# Side-chain swaps in a minibinder against a Tox-MPTase4 domain

A binder at this site has to cover nonpolar side chains while accommodating the polar ones among them. The target is a Tox-MPTase4 domain-containing protein from Chryseobacterium sp. FH2, possibly a single domain of it. Its largely helical site mixes isoleucine, methionine and phenylalanine with acids, lysine and histidine. All structures and effects on binding described here come from a model, and none has been measured.

Target sequence: MFLRDDATELTIQHEMWHIDDFKKLGFTEYHNTPNWQLEELVWERVWKQKHRWTQEEILESYKYYLTECRKQGGIPKLVEELEKTIK

Starting binder, 93 residues: MSVEEEYERLILEFAEAIKGGSSKKTLRRLKKKVAKVAIKVFKKYGLDIRLVKRLVKRYSNASTASRFVAFPGLLLRLFSRARRAKEAAEASS

Modelled complex:
Amino acid sequence: MFLRDDATELTIQHEMWHIDDFKKLGFTEYHNTPNWQLEELVWERVWKQKHRWTQEEILESYKYYLTECRKQGGIPKLVEELEKTIK
Amino acid sequence: MSVEEEYERLILEFAEAIKGGSSKKTLRRLKKKVAKVAIKVFKKYGLDIRLVKRLVKRYSNASTASRFVAFPGLLLRLFSRARRAKEAAEASS
Repeated sequence: MFLRDDATELTIQHEMWHIDDFKKLGFTEYHNTPNWQLEELVWERVWKQKHRWTQEEILESYKYYLTECRKQGGIPKLVEELEKTIK
Repeated sequence: MSVEEEYERLILEFAEAIKGGSSKKTLRRLKKKVAKVAIKVFKKYGLDIRLVKRLVKRYSNASTASRFVAFPGLLLRLFSRARRAKEAAEASS
């Protein structure tokens, strides 16, 4: 999905973290890594830096990560605190 | 230098220019270079180059530096999605 014209700072940072991983892994390894694993790496950074983001931004990022995992048969690392909020 | 290596180098150069606070003029120039090499990469991997052109057009009207910042990351994900779509189509005989 293309980035909207009103992209938030977290959305932009999300894409920059993918570039950091691309630098680390290189072209071939990055594009052969399952997408849910690449999204997990980014999610872990969001959660580690959760003080930077609103609760709404964190929840949106978390739900996106869960969706990508389940779409591709990945097993997400669940956060109990956030699971209670979603329910 | 392979087209993959040029693509990697230019994406990383663009990302560093963003982090370094480069001018809009510099970022526009780098975006054009990245787009050009991305088309070559998409062609090499048999992917639809119109996807790159649509992404470029979508961001041609960007008025803020934040939209330039997102372009290279979105391009990486575009390559991955296009490759997956091609693989799925080939598996469906």

The binder approaches mainly through helices 1 and 4. Each design is compared with the baseline, the best sequence up to that point. Swaps are always in the binder, and target residues are identified as such.

## Ala15Ser/Ser66Asn

Ala15 in helix 1 rests against target Ile19, and Ser66 in helix 4 grazes target Ile12. Swapping both is predicted to be harmless. Ser15 keeps its contact and Asn66 meets target Ile12 more fully, though a polar amide probably gains little from a hydrocarbon neighbour. The baseline stays.

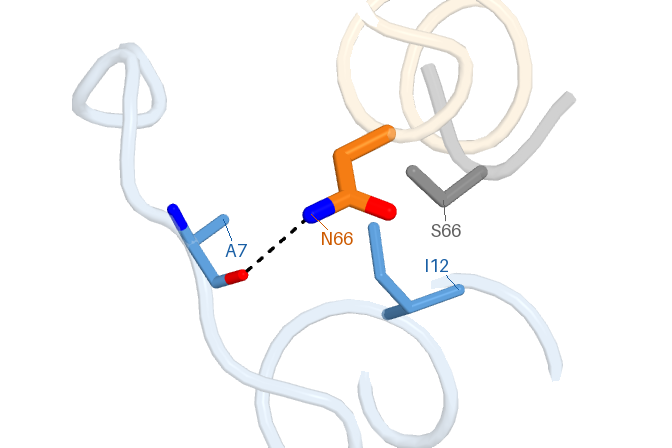
Ser66Asn near target Ala7 and Ile12, with the old side chain gray, the new one orange and target residues blue. Throughout, dashed lines are the polar contacts of just the one model drawn; the text follows the consensus of the predictions, so the two can differ.

## Ile11Val/Leu76Met

Ile11 in helix 1 touches target Phe22, while Leu76 in helix 4 lies against target Ile19, Phe22 and Tyr30. This design is expected to be a weaker binder and is dropped. Both residues keep their partners, and Met76 also reaches target His18. The shorter valine or the more flexible methionine may fit the nonpolar patch less snugly, but their effects cannot be separated.

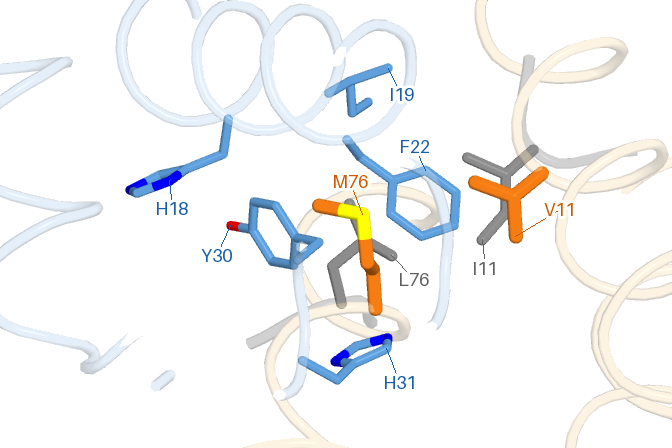
Leu76Met and Ile11Val with target His18, Ile19, Phe22, Tyr30 and His31.

## Glu8Phe

Glu8 in helix 1 contacts target Phe22. Predicted affinity is about the same with phenylalanine, so the baseline is unchanged. The ring touches target Phe22, Lys23 and Gly26, but may be too exposed for that extra contact to matter.

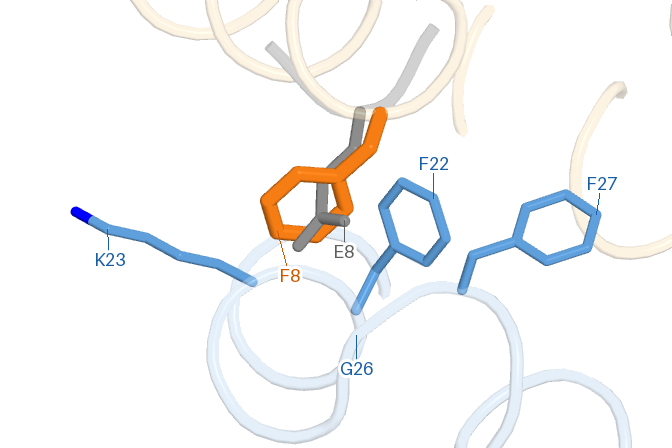
Glu8Phe beside target Phe22, Lys23, Gly26 and Phe27.

## Glu4Ile/Glu8Tyr/Leu51Arg/Leu76Ile

In helix 1, Glu4 touches target Phe27 and Glu8 touches target Phe22. Leu51 in helix 3 has no lasting target contact, and Leu76 occupies the nonpolar patch. The predicted effect is strongly negative, and the set is rejected. The model cannot place this binder reliably. Isoleucine branches close to the backbone and may fit poorly at 76, or Arg51 may disturb the binder's fold, but no swap is isolated.

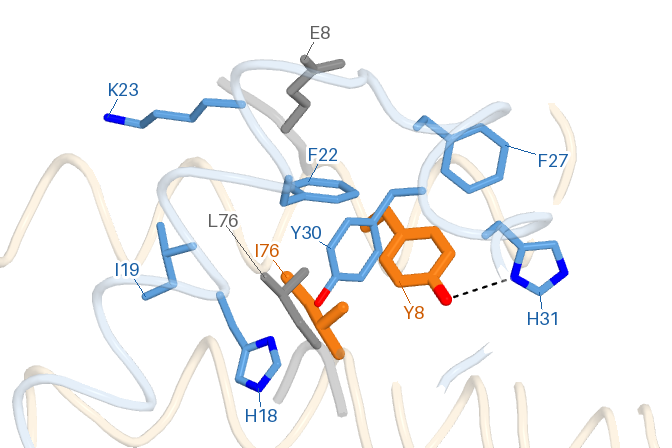
Leu76Ile and Glu8Tyr among target His18, Ile19, Phe22, Lys23, Phe27, Tyr30 and His31.

## Leu12Asp/Ser80Thr

Leu12 in helix 1 leans on target Lys23, and Ser80 in helix 4 hydrogen-bonds to target His31. The pair is predicted to be neutral and is not retained. Asp12 forms a salt bridge with target Lys23, whereas Thr80 loses the hydrogen bond and only brushes target His31 and Asn35. Glu8 gains contact with target Gly26 and Phe27 as Ala15 leaves target Ile19. Gains and losses may cancel.

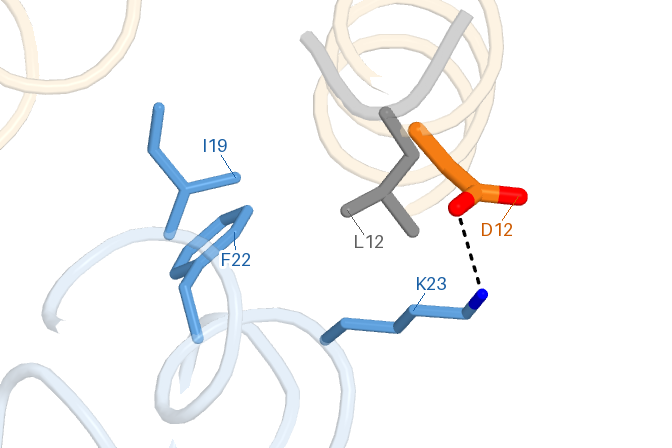
Leu12Asp next to target Ile19, Phe22 and Lys23.

## Lys19Glu/Arg67Tyr

Lys19 in helix 1 touches target Met16 and forms a salt bridge with target Asp20. Arg67 in helix 4 lies against target Asp5 and hydrogen-bonds to its backbone. Predicted affinity decreases sharply, and the baseline stands. No dependable complex emerges. The swaps remove positive charges beside target acids, and Glu19 would plausibly repel target Asp20.

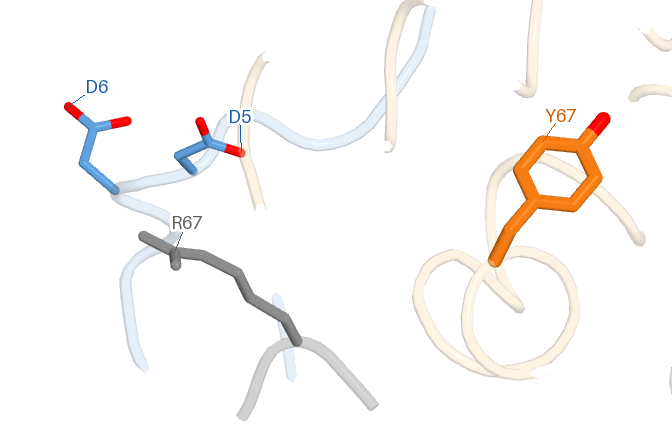
Arg67Tyr, overlaid on the earlier design's pose, near target Asp5 and Asp6.

## Lys19His/Ser66His/Leu76Lys/Arg81Glu

Lys19 pairs with target Asp20, Ser66 skims target Ile12, and Leu76 sits against target Ile19, Phe22 and Tyr30. Arg81 in helix 4 just reaches target Met1. The combination is predicted to be very harmful and is discarded. Its binding position is uncertain. Burying a lysine charge in the nonpolar patch is a likely cost, although the other swaps may contribute.

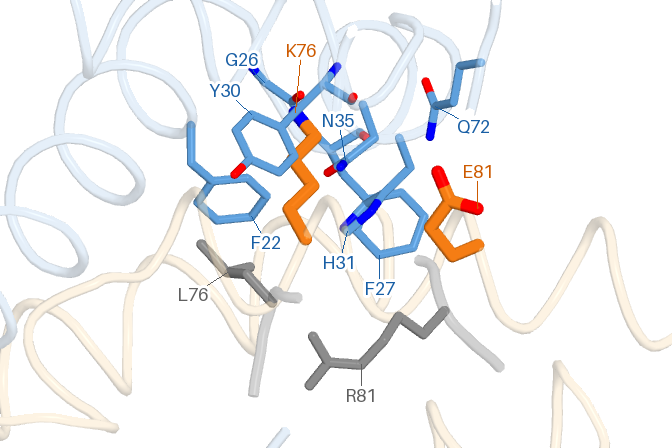
Leu76Lys and Arg81Glu, overlaid on the earlier design's pose, with target Phe22, Phe27, Tyr30 and His31.

## Glu4Asp/Leu12Ala/Tyr59His/Ser66Thr

Glu4 contacts target Phe27, Leu12 contacts target Lys23, and Tyr59 in helix 3 contacts target Leu3. Ser66 is marginal to target Ile12. A weaker binder is expected, so the baseline holds. Asp4 and Ala12 keep their partners, but His59 loses target Leu3 and Thr66 only grazes target Thr8. Glu8 newly reaches target Phe27, and Ile11 reaches target Ile19. The smaller side chains may bury less surface overall.

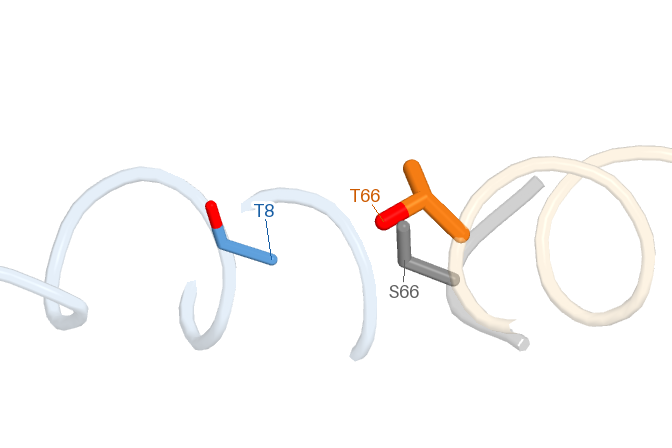
Ser66Thr near target Thr8, with the old binder overlaid on the new pose.

## Ser66Leu

Ser66 makes only glancing contact with target Ile12. Leucine here is predicted to be helpful, and this design becomes the baseline. Leu66 nestles against target Leu3, Asp5 and Ile12. Elsewhere, Glu16 gains a salt bridge to target Lys23, while Ala15 and Lys19 lose their contacts with target Ile19 and Met16, respectively.

This swap stands alone, so the gain belongs to it. Leucine probably buries nonpolar surface that serine leaves open. The similarly sized but polar asparagine brought no predicted gain in its pairing, suggesting that hydrophobicity matters as well as reach.

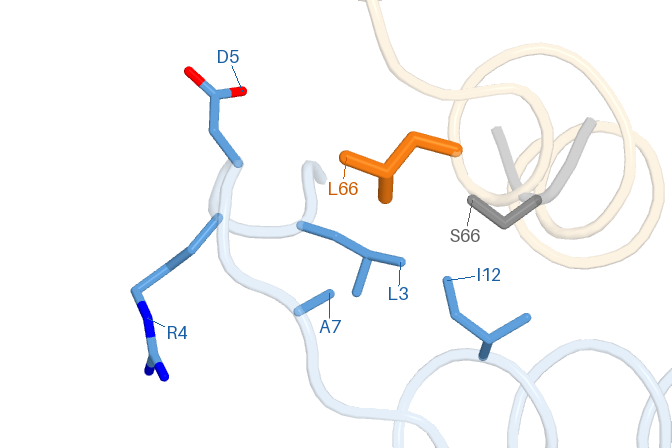
Ser66Leu with target Leu3, Arg4, Asp5, Ala7 and Ile12, the old binder overlaid on the new pose.

## Leu74Asn/Phe79Tyr

Within helix 4, Leu74 touches target Leu3 and Glu15, and Phe79 touches target Phe27 and His31. This design is expected to be a much weaker binder and is set aside. The model finds no convincing placement. Both swaps add polarity, and the tyrosine hydroxyl could be crowded or buried without a partner.

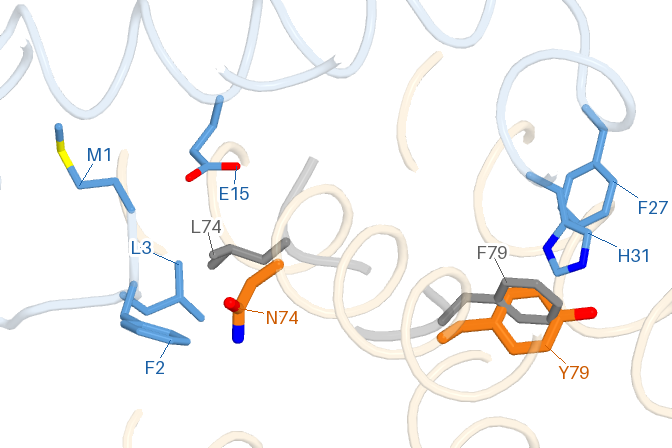
Leu74Asn and Phe79Tyr with target Met1, Phe2, Leu3, Glu15, Phe27 and His31.

## Leu74Asp/Arg83Tyr

Leu74 contacts target Leu3 and Glu15, while Arg83, further along helix 4, brushes target His31 and Asn32. Predicted affinity increases, and both swaps enter the baseline. Neither new residue holds a consistent target contact. Instead the binder shifts, bringing Ile11 and Ala15 against target Ile19 and Ile18 against target Met16, while the Glu16 salt bridge is lost.

Better seating of helix 1 may explain the gain, but the contacts do not show which swap causes it. Since position 74 can lose its leucine here, Phe79Tyr becomes the likelier liability in the previous design.

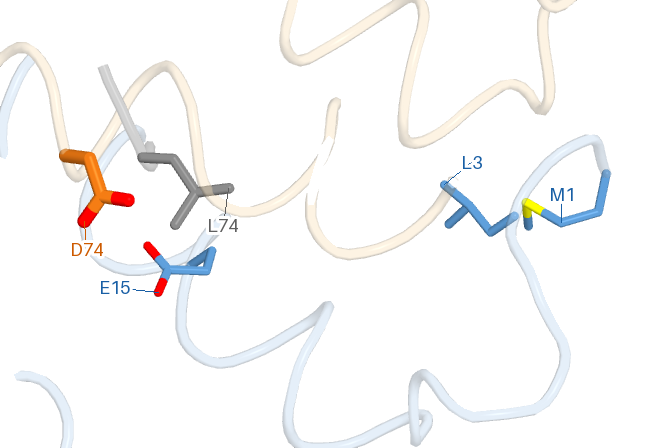
Leu74Asp near target Met1, Leu3 and Glu15.

## Glu8Gln/Lys24Arg/Val56Ile/Ala65Arg

Glu8 now touches target Phe22 and Phe27 and hydrogen-bonds to the latter's backbone. Ala65 in helix 4 touches target Ala7, while Lys24 in helix 2 and Val56 in helix 3 have no regular target partner. The predicted effect is negligible, and none is kept. Gln8 stays against target Phe22 and hydrogen-bonds to the backbone of target Phe22 and Lys23. The other new residues make no steady contact, so the design appears mostly to exchange peripheral interactions.

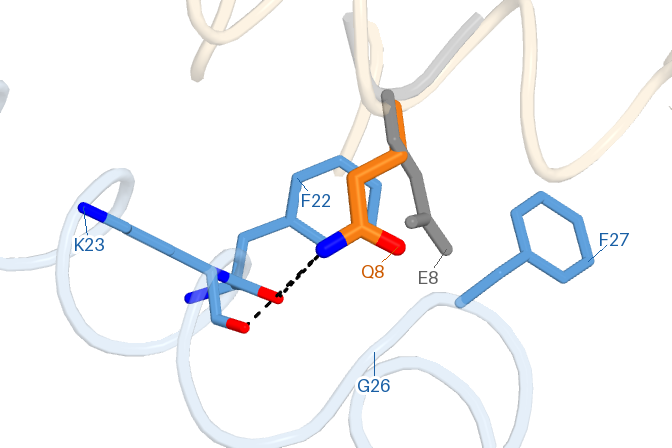
Glu8Gln beside target Phe22, Lys23, Gly26 and Phe27.

## Glu4Tyr/Phe79Trp

Glu4 and Phe79 both touch target Phe27, and Phe79 also meets target His31. The predicted effect is severely negative, leaving the baseline in place. Tyr4 still touches target Phe27, but Trp79 retains only target His31. Ala15 replaces Ile18 against target Met16. Together with the Phe79Tyr design, this suggests limited room at 79, although neither swap was tested alone.

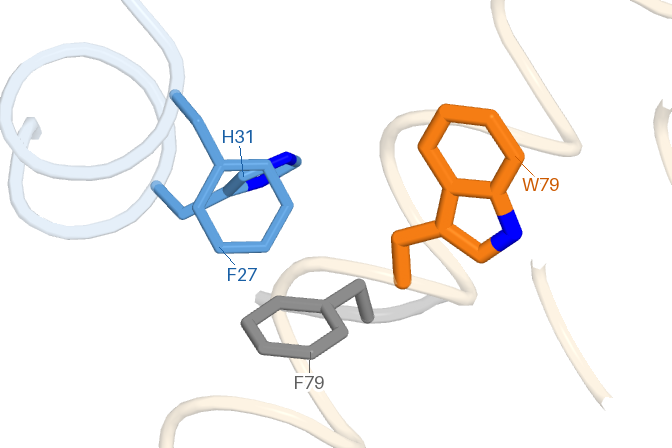
Phe79Trp with target Phe27 and His31.

## Ser80Leu

Ser80 hydrogen-bonds to target His31. Leucine is predicted to be highly harmful and is not adopted. The model no longer settles on a bound arrangement. Threonine also lost the hydrogen bond, yet was tolerated alongside Leu12Asp, so leucine's bulk and lack of polarity probably matter more than that bond alone.

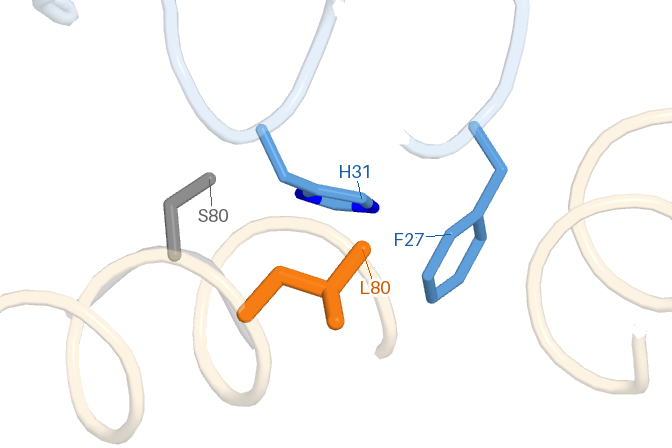
Ser80Leu, overlaid on the earlier design's pose, near target Phe27 and His31.

## Glu8Pro/Val69Ala/Pro72Val/Phe79Leu

Glu8 contacts target Phe22 and Phe27. In helix 4, Val69 touches target Ile12 and Glu15, Pro72 touches target Ile19, and Phe79 touches target Phe27 and His31. This design is expected to be a stronger binder and becomes the baseline. Pro8 keeps only target Phe22, while the other new residues retain their partners. Leu66 gains contact with target Thr8, Thr11 and Ile12, and Leu76 and Arg84 lose contact with target His31.

Smaller side chains at 69 and 79 may let helix 4 settle closer, and replacing Pro72 restores a backbone hydrogen-bond donor. No individual swap can be credited.

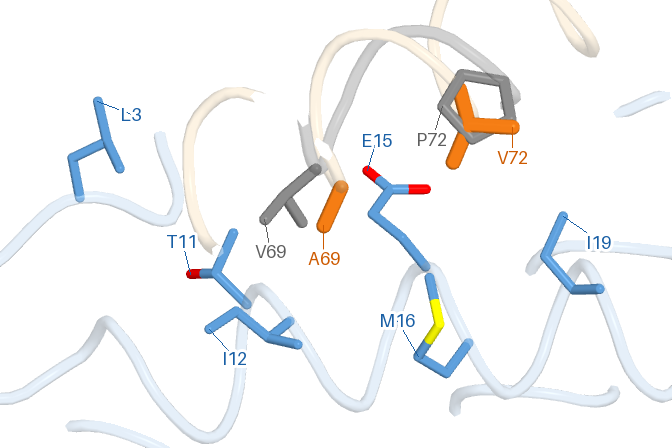
Val69Ala and Pro72Val with target Leu3, Thr11, Ile12, Glu15, Met16 and Ile19.

## Glu87Gln

Glu87, near the end of helix 4, lightly touches target Asn32. Glutamine is predicted to be harmless, and the baseline remains. The contact is still marginal, so charge at this edge seems unimportant.

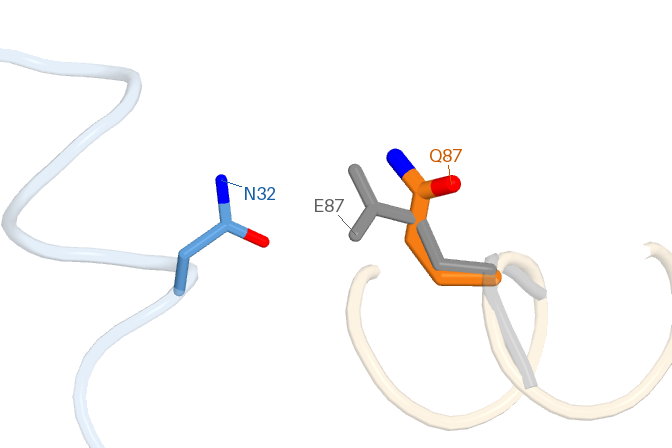
Glu87Gln near target Asn32.

## The resulting binder

The best design carries Glu8Pro/Ser66Leu/Val69Ala/Pro72Val/Leu74Asp/Phe79Leu/Arg83Tyr. It is expected to be a much stronger binder than the start, and its interface is modelled with confidence.

Final sequence: MSVEEEYPRLILEFAEAIKGGSSKKTLRRLKKKVAKVAIKVFKKYGLDIRLVKRLVKRYSNASTALRFAAFVGDLLRLLSRAYRAKEAAEASS

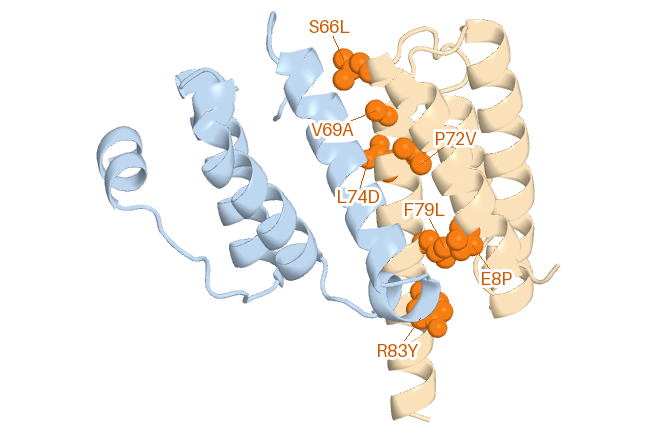
The final complex, with the target pale blue, the binder pale orange and side chains that differ from the start as orange spheres.

## What the predictions favor

The predictions favor a nonpolar face over target Ile19, Phe22, Phe27 and Tyr30. Binder Leu76 is central, flanked by Val72 and Leu79, with Tyr7, Ile11, Ala15, Val41 and Tyr45 completing the cover. Ile18 and Lys19 lie against target Met16. The clearest single gain is a hydrophobic leucine at 66, which joins the small Ala69 at target Ile12.

Polar contacts border this face. Binder Arg77 forms a salt bridge with target Glu15, the small Ser80 hydrogen-bonds to target His31, and Tyr83 and Arg84 meet target Asn32. Position 8 accepts varied chemistry, and 87 takes either an acid or an amide.

The firmest predicted warning is against a bulky nonpolar residue at 80. Evidence from combined swaps also argues against replacing Leu76, enlarging 79 beyond phenylalanine, or removing the positive charges at 19 and 67.